A tryptophan on one of the target's helices is the most distinctive residue of this site, with a second tryptophan, a tyrosine and a glutamate on the strands nearby. The target is a GyrI-like domain-containing protein from Miniimonas, and the binder is a 122-residue nanobody. All the structures and binding outcomes here come from computation, and none has been measured.

Target sequence: MPETVPSHDPPRTAAQRGRPMTLEIPEEPRRTVAWVTLEEVPTAVVRYEGATMATVGQAFDGAFPAVMQALEQAGLTFDVPALAVYHGDPQATFDLEVGCTLREPLPEEVTVGELVVRPSHLAAGEYATLSHLGSYDGLGASWQTLVEDVRGGGAETEPRWLEVYVSDPTSTAPEDLRTDLFVQVVVTDTV

Starting nanobody: QVQLQESGGGLVQAGGSLRLSCAASGTTLEFYNVGWYRQAPGKEREFVATIFFLGITNYADSVKGRFTISRDNAKNTVYLQMNSLKPEDTAVYYCAVSKNYFSTREEDFDYWGQGTQVTVSS

Co-folded model of the target and the binder:
Amino acid sequence: MPETVPSHDPPRTAAQRGRPMTLEIPEEPRRTVAWVTLEEVPTAVVRYEGATMATVGQAFDGAFPAVMQALEQAGLTFDVPALAVYHGDPQATFDLEVGCTLREPLPEEVTVGELVVRPSHLAAGEYATLSHLGSYDGLGASWQTLVEDVRGGGAETEPRWLEVYVSDPTSTAPEDLRTDLFVQVVVTDTV
Amino acid sequence: QVQLQESGGGLVQAGGSLRLSCAASGTTLEFYNVGWYRQAPGKEREFVATIFFLGITNYADSVKGRFTISRDNAKNTVYLQMNSLKPEDTAVYYCAVSKNYFSTREEDFDYWGQGTQVTVSS
């Protein structure tokens, strides 16, 4: 196969030409916006609607432990242990999924107490990402930085937003927290 | 310096509609939790609705199905559309912004508007 001629390539992030990959959380935080290409990634999640939306504290107290118990029952292990997926689409049947990624799909729902742990997935596609360092009070500013970078580069965001809770707030001081942010993106033509 | 300006209040007959606006300067509302609270005479301030960062909404049970919160990011403005108004909706309505976007509790909101009066006559 002839190699592509890169001199007239469309605008690119580092990830646009890479192979799709699973969700990876680097040891070093991403202090500048990066792009990654994800394959479809299986997840195990608890779902919440807007009126019943979980807080991060409630997720660590209830949802994540329930997910871990469901994985143990199914003989599975997590890949990325703690994340939230937010849906801004008013047509969705749920607004929030809270759980973990997997290397293999959860085969069926598992009831843990009053919670139902369900098989789900992260959509395959292009994502822009940035690490947020510090308390959750600053998350809005980091989301703004990420979204404005995507828009400034000639792309649009999809209403699919991920927060990966790299640090556990129950054992980490607020100023020492790390939360990695991802947003699904679509590159539009900039003719 | 974050500043919030409510508008759109007034006098309306029961069954009518109003749309409140909350315009912000000094911050970009798209990326924060924005709430509407109200206070009737002689009562504690109460939650009405929030629109979370990312567009997720939450409503007090007393207003579900009648009120709709929305955001226009180009205008840096949040709206509260109030339909099927009742005399019980009479209150001063406040817009508030929280930088802690995981909370709907009143004490977690850092910036408040001056309020706009809504009066619903029978």

Numbering runs sequentially along each chain, without an antibody scheme. That helical tryptophan is the target's Trp143, and the binder's Phe31 (CDR1) and Phe53 (CDR2) both start out against it. CDR2 also reaches the target's Tyr86 and Trp161, while CDR3 meets its Val56, Leu139 and Glu163. Each variant is built on the running best and compared with it.

Tyrosine 101 to threonine, in CDR3, is a probable large impairment to binding. The binder's Tyr101 packs against the target's Leu139 and hydrogen bonds to Glu163. Threonine keeps a hydroxyl but holds it close to the backbone, presumably too far back to do the same job. The variant has no reliable pose, so its new contacts are unknown.

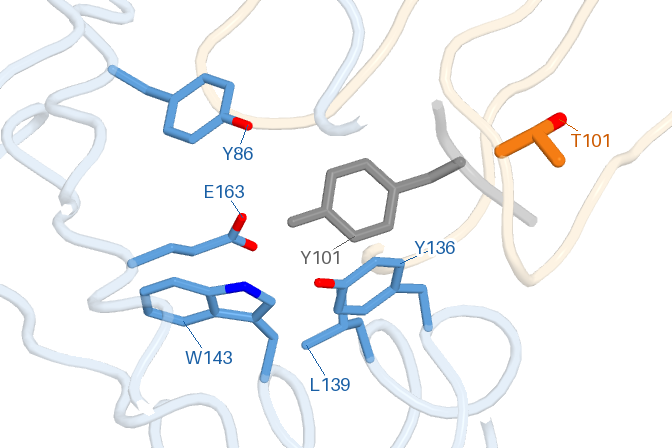
Tyrosine 101 to threonine, overlaid on the earlier pose, with the old side chain gray, the new one orange and target residues including Leu139 and Glu163 blue. Each close-up shows one of several predicted models, with close polar atoms joined by dashes; only those that persist from model to model count as bonds in the text.

With tyrosine 101 to phenylalanine, predicted binding is far down against the running best, and again no dependable pose emerges. This mutation keeps the ring and removes only the hydroxyl that bonds to the target's Glu163. Taken with threonine, it suggests that the position needs both the ring's reach and the polar tip.

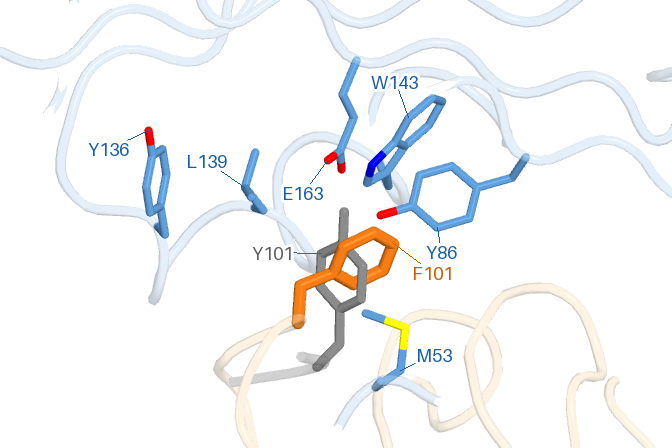
Tyrosine 101 to phenylalanine, with the target's Leu139, Trp143 and Glu163.

In the tyrosine 32 to isoleucine variant, modelled recognition of the target is much poorer. The binder's Tyr32, in CDR1, only grazes the target's Gly140 and Ala141, and isoleucine gives no trustworthy pose. Such light contact doesn't explain the size of the loss, though the ring may help shape the binder's own loops.

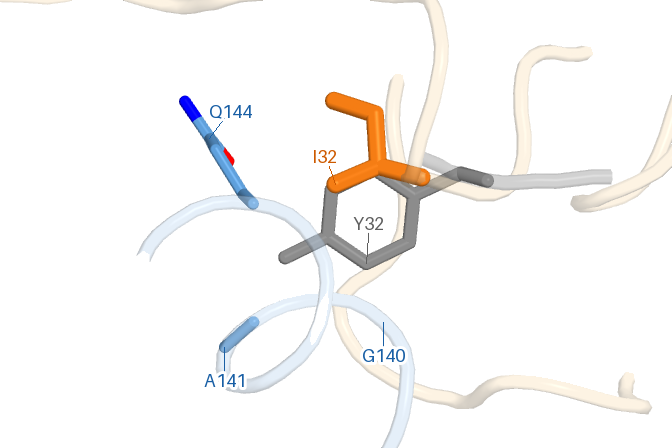
Tyrosine 32 to isoleucine, beside the target's Gly140, Ala141 and Gln144.

Isoleucine 56 to alanine, in CDR2, is predicted to weaken binding sharply. The isoleucine lies against the target's Met53, Tyr86 and Asp95, whereas the alanine variant cannot be placed with confidence. A lone methyl group probably leaves too much of that surface uncovered.

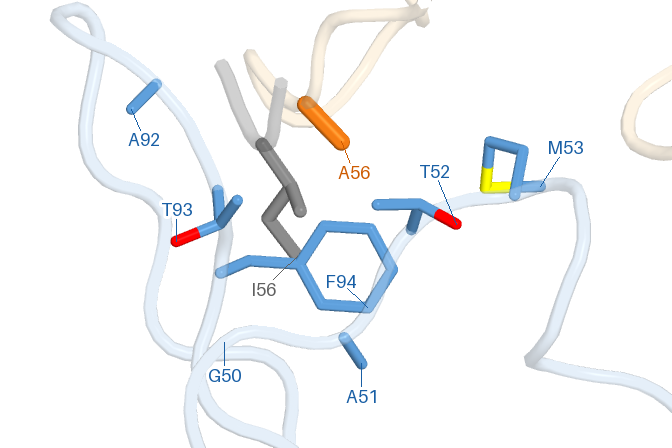
Isoleucine 56 to alanine, near the target's Thr52, Met53 and Phe94.

Introduced together, phenylalanine 31 to leucine, asparagine 58 to glycine and tyrosine 101 to tryptophan greatly impair predicted binding, leaving no convincing pose. The binder's Phe31 covers the target's Gly140, Trp143, Gln144 and Val147, and leucine offers that helix less surface. Asn58, in CDR2, just brushes the target's Gly50 and Ala51, while tryptophan at 101 adds bulk and drops the hydroxyl. The blame can't be assigned to any one of them.

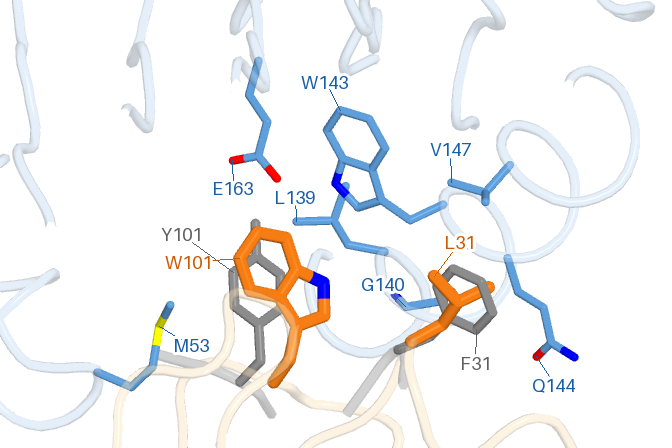
Tyrosine 101 to tryptophan and phenylalanine 31 to leucine, with the target's Leu139, Trp143, Val147 and Glu163.

With leucine 54 changed to phenylalanine, the binder's hold is expected to loosen considerably. Leu54, in CDR2, sits against the target's Tyr86 and Trp161. Another ring might seem a natural partner for those two, but no reliable pose results, perhaps because there is too little room for it.

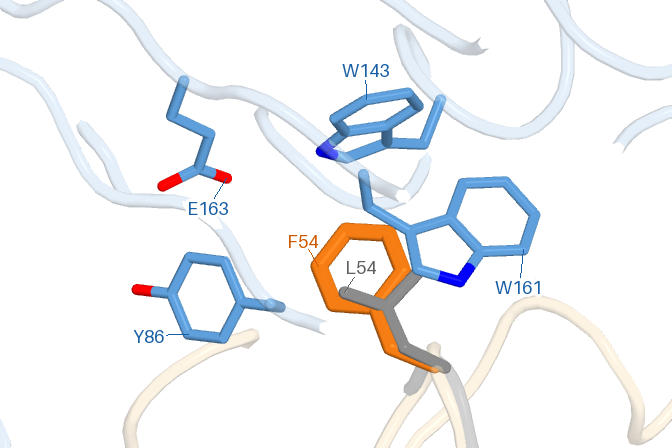
Leucine 54 to phenylalanine, with the target's Tyr86, Trp143 and Trp161.

Glutamate 30 to glutamine, in CDR1, is a probable major setback for binding. The binder's Glu30 forms a salt bridge with the target's Arg151, and the glutamine variant has no settled pose. Since glutamine is nearly the same size and shape, the missing negative charge is the likely cause.

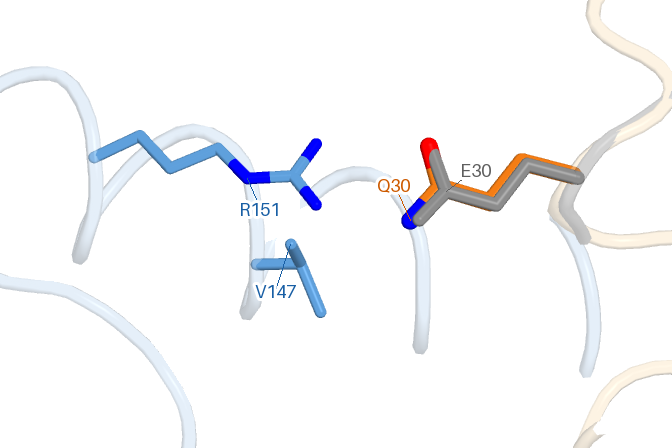
Glutamate 30 to glutamine, overlaid on the earlier pose beside the target's Val147 and Arg151.

Phenylalanine 31 to histidine puts computed binding well below the running best, without a credible pose. Histidine is still a flat ring, but it is smaller and more polar. It is presumably a poor substitute against the target's Trp143 and Val147, where burying its nitrogens would cost hydrogen bonds to water.

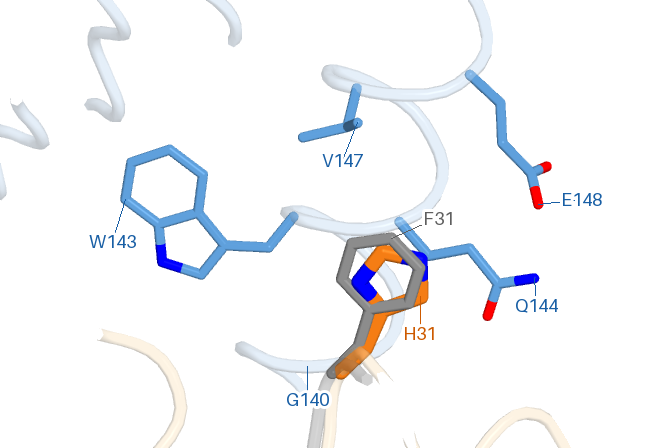
Phenylalanine 31 to histidine, overlaid on the earlier pose along the target's Gly140, Trp143, Gln144 and Val147.

In the leucine 54 to proline variant, predicted recognition is better, and this becomes the running best. Proline keeps leucine's contacts with the target's Tyr86 and Trp161, and the binder's neighboring Phe53 now reaches Trp161 too. Proline often sits well against aromatic faces and restricts the backbone, so it may steady CDR2. A compact fit would also agree with the phenylalanine result.

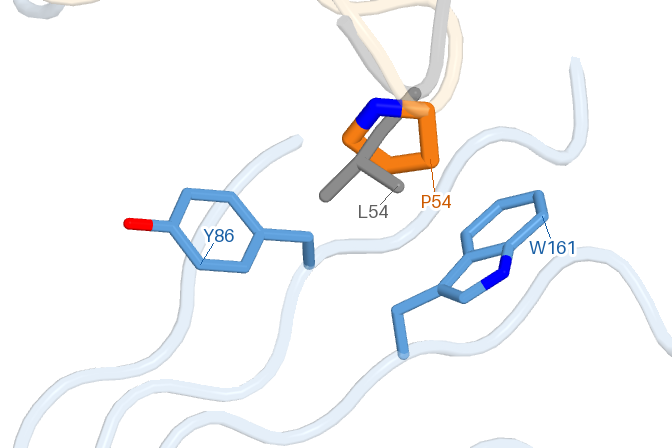
Leucine 54 to proline, with the target's Tyr86 and Trp161.

Phenylalanine 52 to valine, in CDR2, is predicted to strengthen binding and is carried forward alongside Pro54. The phenylalanine makes only glancing contact with the target's Tyr86, and valine has no consistent contact, but the pose shifts. The binder's Ile56 picks up the target's Thr52, and the backbone of its Thr57 hydrogen bonds to the backbones of Ala51 and Met53.

In exchange, the binder's Tyr32 leaves Gly140, Ile56 leaves Asp95, and Tyr101 loses its bond to Glu163, so that bond is not indispensable in every pose. Removing the bulky ring plausibly lets CDR2 settle closer to the target's backbone.

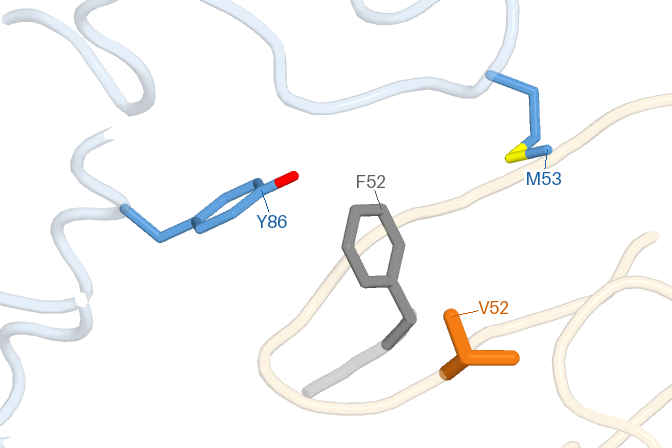
Phenylalanine 52 to valine, near the target's Met53 and Tyr86.

When introduced as a set, proline 54 to valine, tyrosine 101 to serine and phenylalanine 102 to isoleucine severely impair modelled binding. In the running best, Pro54 meets the target's Tyr86 and Trp161, and Phe102, in CDR3, meets Met53 and Tyr136. Tyr101 lies along Asp137, Leu139 and Gly140, with a backbone hydrogen bond to Asp137. The variant gives up all of these rings and has no dependable pose. Serine fits the earlier losses at 101, but its share can't be separated out.

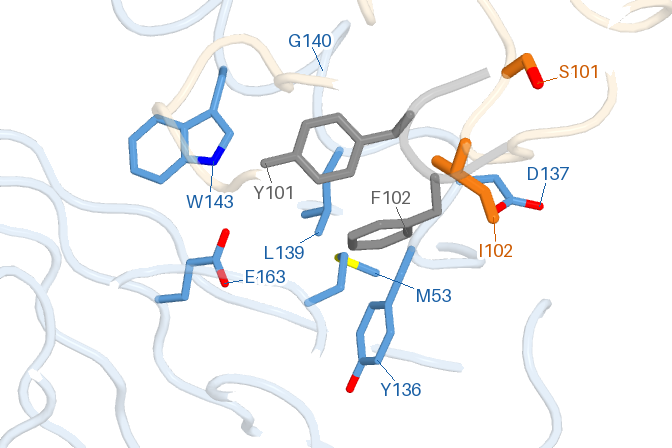
Phenylalanine 102 to isoleucine and tyrosine 101 to serine, overlaid on the earlier pose with the target's Met53, Tyr136, Asp137 and Leu139.

With isoleucine 56 changed to leucine, the binder's hold is expected to loosen. Leucine keeps the target's Met53 and Tyr86 but loses Thr52. The binder's Thr57 also loses its backbone bond to Ala51, and Asn58 comes off Met53. Given the alanine result, this position seems to need both bulk and shape, with isoleucine's branch near the backbone perhaps helping to align its neighbors.

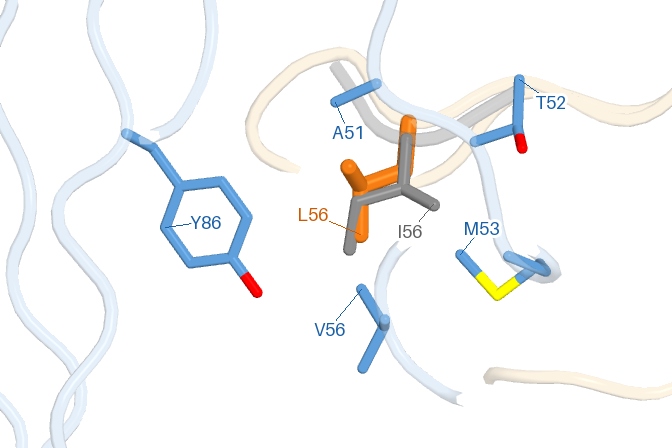
Isoleucine 56 to leucine, with the target's Ala51, Thr52, Met53 and Tyr86.

Asparagine 58 to aspartate is a probable impairment on this running best. Both side chains rest against the target's Met53, and the binder's Tyr32 even gains a hydrogen bond to Gln144. The contacts don't account for the drop, although placing a charge against methionine without a partner could carry a cost.

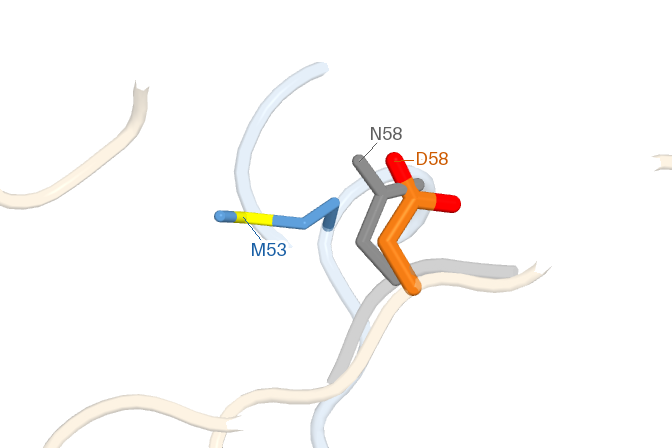
Asparagine 58 to aspartate, beside the target's Met53.

With asparagine 100 to lysine, in CDR3, predicted binding is up, making this the running best together with Pro54 and Val52. Old and new side chains both contact the target's Asp137, while the binder's Ile56 loses touch with Met53. A positive charge beside that aspartate is a reasonable explanation, though no salt bridge is modelled.

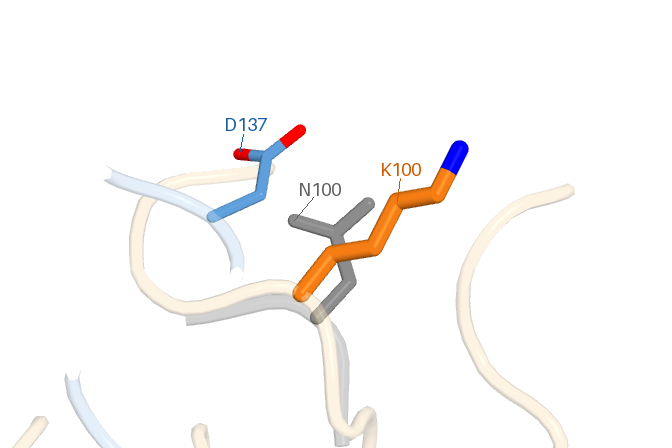
Asparagine 100 to lysine, beside the target's Asp137.

In the phenylalanine 31 to histidine variant of this newer design, computed recognition is much poorer. Phe31 still lies on the target's Trp143, Gln144 and Val147, and histidine again yields no reliable pose. The same result on two backgrounds supports a preference for a nonpolar ring here.

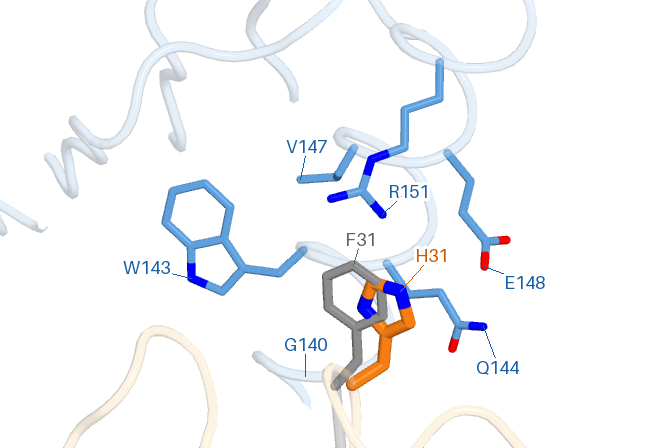
Phenylalanine 31 to histidine, overlaid on the earlier pose with the target's Trp143, Gln144 and Val147.

Asparagine 58 to aspartate, phenylalanine 102 to arginine and arginine 105 to lysine are together predicted to strengthen binding, and all three are kept. The binder's Asp58 now contacts the target's Thr52 as well as Met53, and hydrogen bonds to the Met53 backbone. Arg102 retains phenylalanine's contact with Met53 but trades Tyr136 for Tyr86, to which it hydrogen bonds. Position 105, in CDR3, makes no lasting contact either way.

Elsewhere, the binder's Val52 reaches Met53, and Tyr32 touches Gly140 and bonds to Gln144, while Thr57 loses its backbone bonds to Ala51 and Met53. Aspartate alone was unfavorable on an earlier background, so it may depend on its new surroundings, or the other mutations may outweigh its cost. None can take the credit individually.

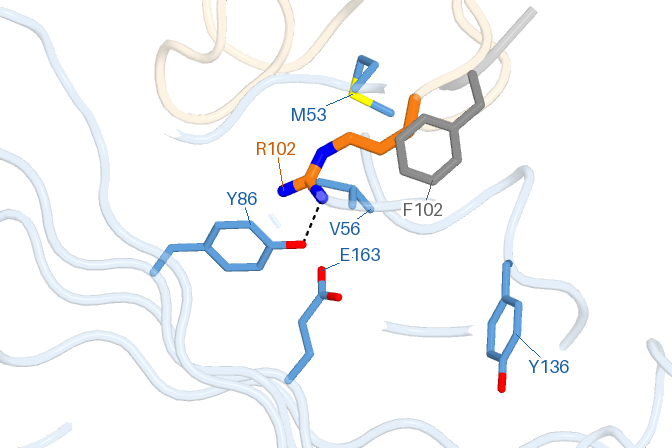
Phenylalanine 102 to arginine, with the target's Met53, Tyr86, Tyr136 and Glu163.

That variant is the best overall, with a confidently modelled interface and far better predicted binding than the start. It carries Val52, Pro54, Asp58, Lys100, Arg102 and Lys105.

Final nanobody: QVQLQESGGGLVQAGGSLRLSCAASGTTLEFYNVGWYRQAPGKEREFVATIVFPGITDYADSVKGRFTISRDNAKNTVYLQMNSLKPEDTAVYYCAVSKKYRSTKEEDFDYWGQGTQVTVSS

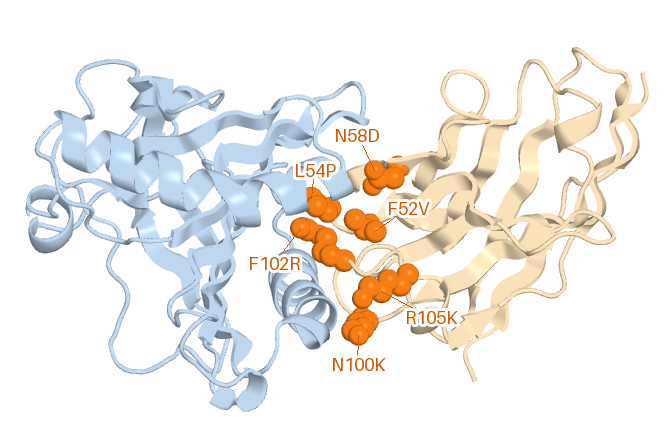
The final complex, with the target pale blue, the binder pale orange and side chains that differ from the start as orange spheres.

For this target, the predictions favor an acidic residue at binder position 30 facing Arg151, phenylalanine at 31 over Trp143 and Val147, and tyrosine at 32. They also favor tyrosine at 101, which in the final model lies along the target's Asp137 to Trp143 stretch and hydrogen bonds to Trp143 and Glu163.

In CDR2, they favor the smaller valine at 52, compact proline at 54 against the target's Tyr86, Phe94 and Trp161, and isoleucine at 56. Phe53 contacts both target tryptophans but was never varied. Lysine at 100 suits the target's Asp137, while Asp58 and Arg102 are supported only as a package with Lys105.

The changes they discourage are neutralizing position 30, putting a polar ring at 31 or a large ring at 54, shrinking or reshaping 56, and taking either the ring or the hydroxyl from 101.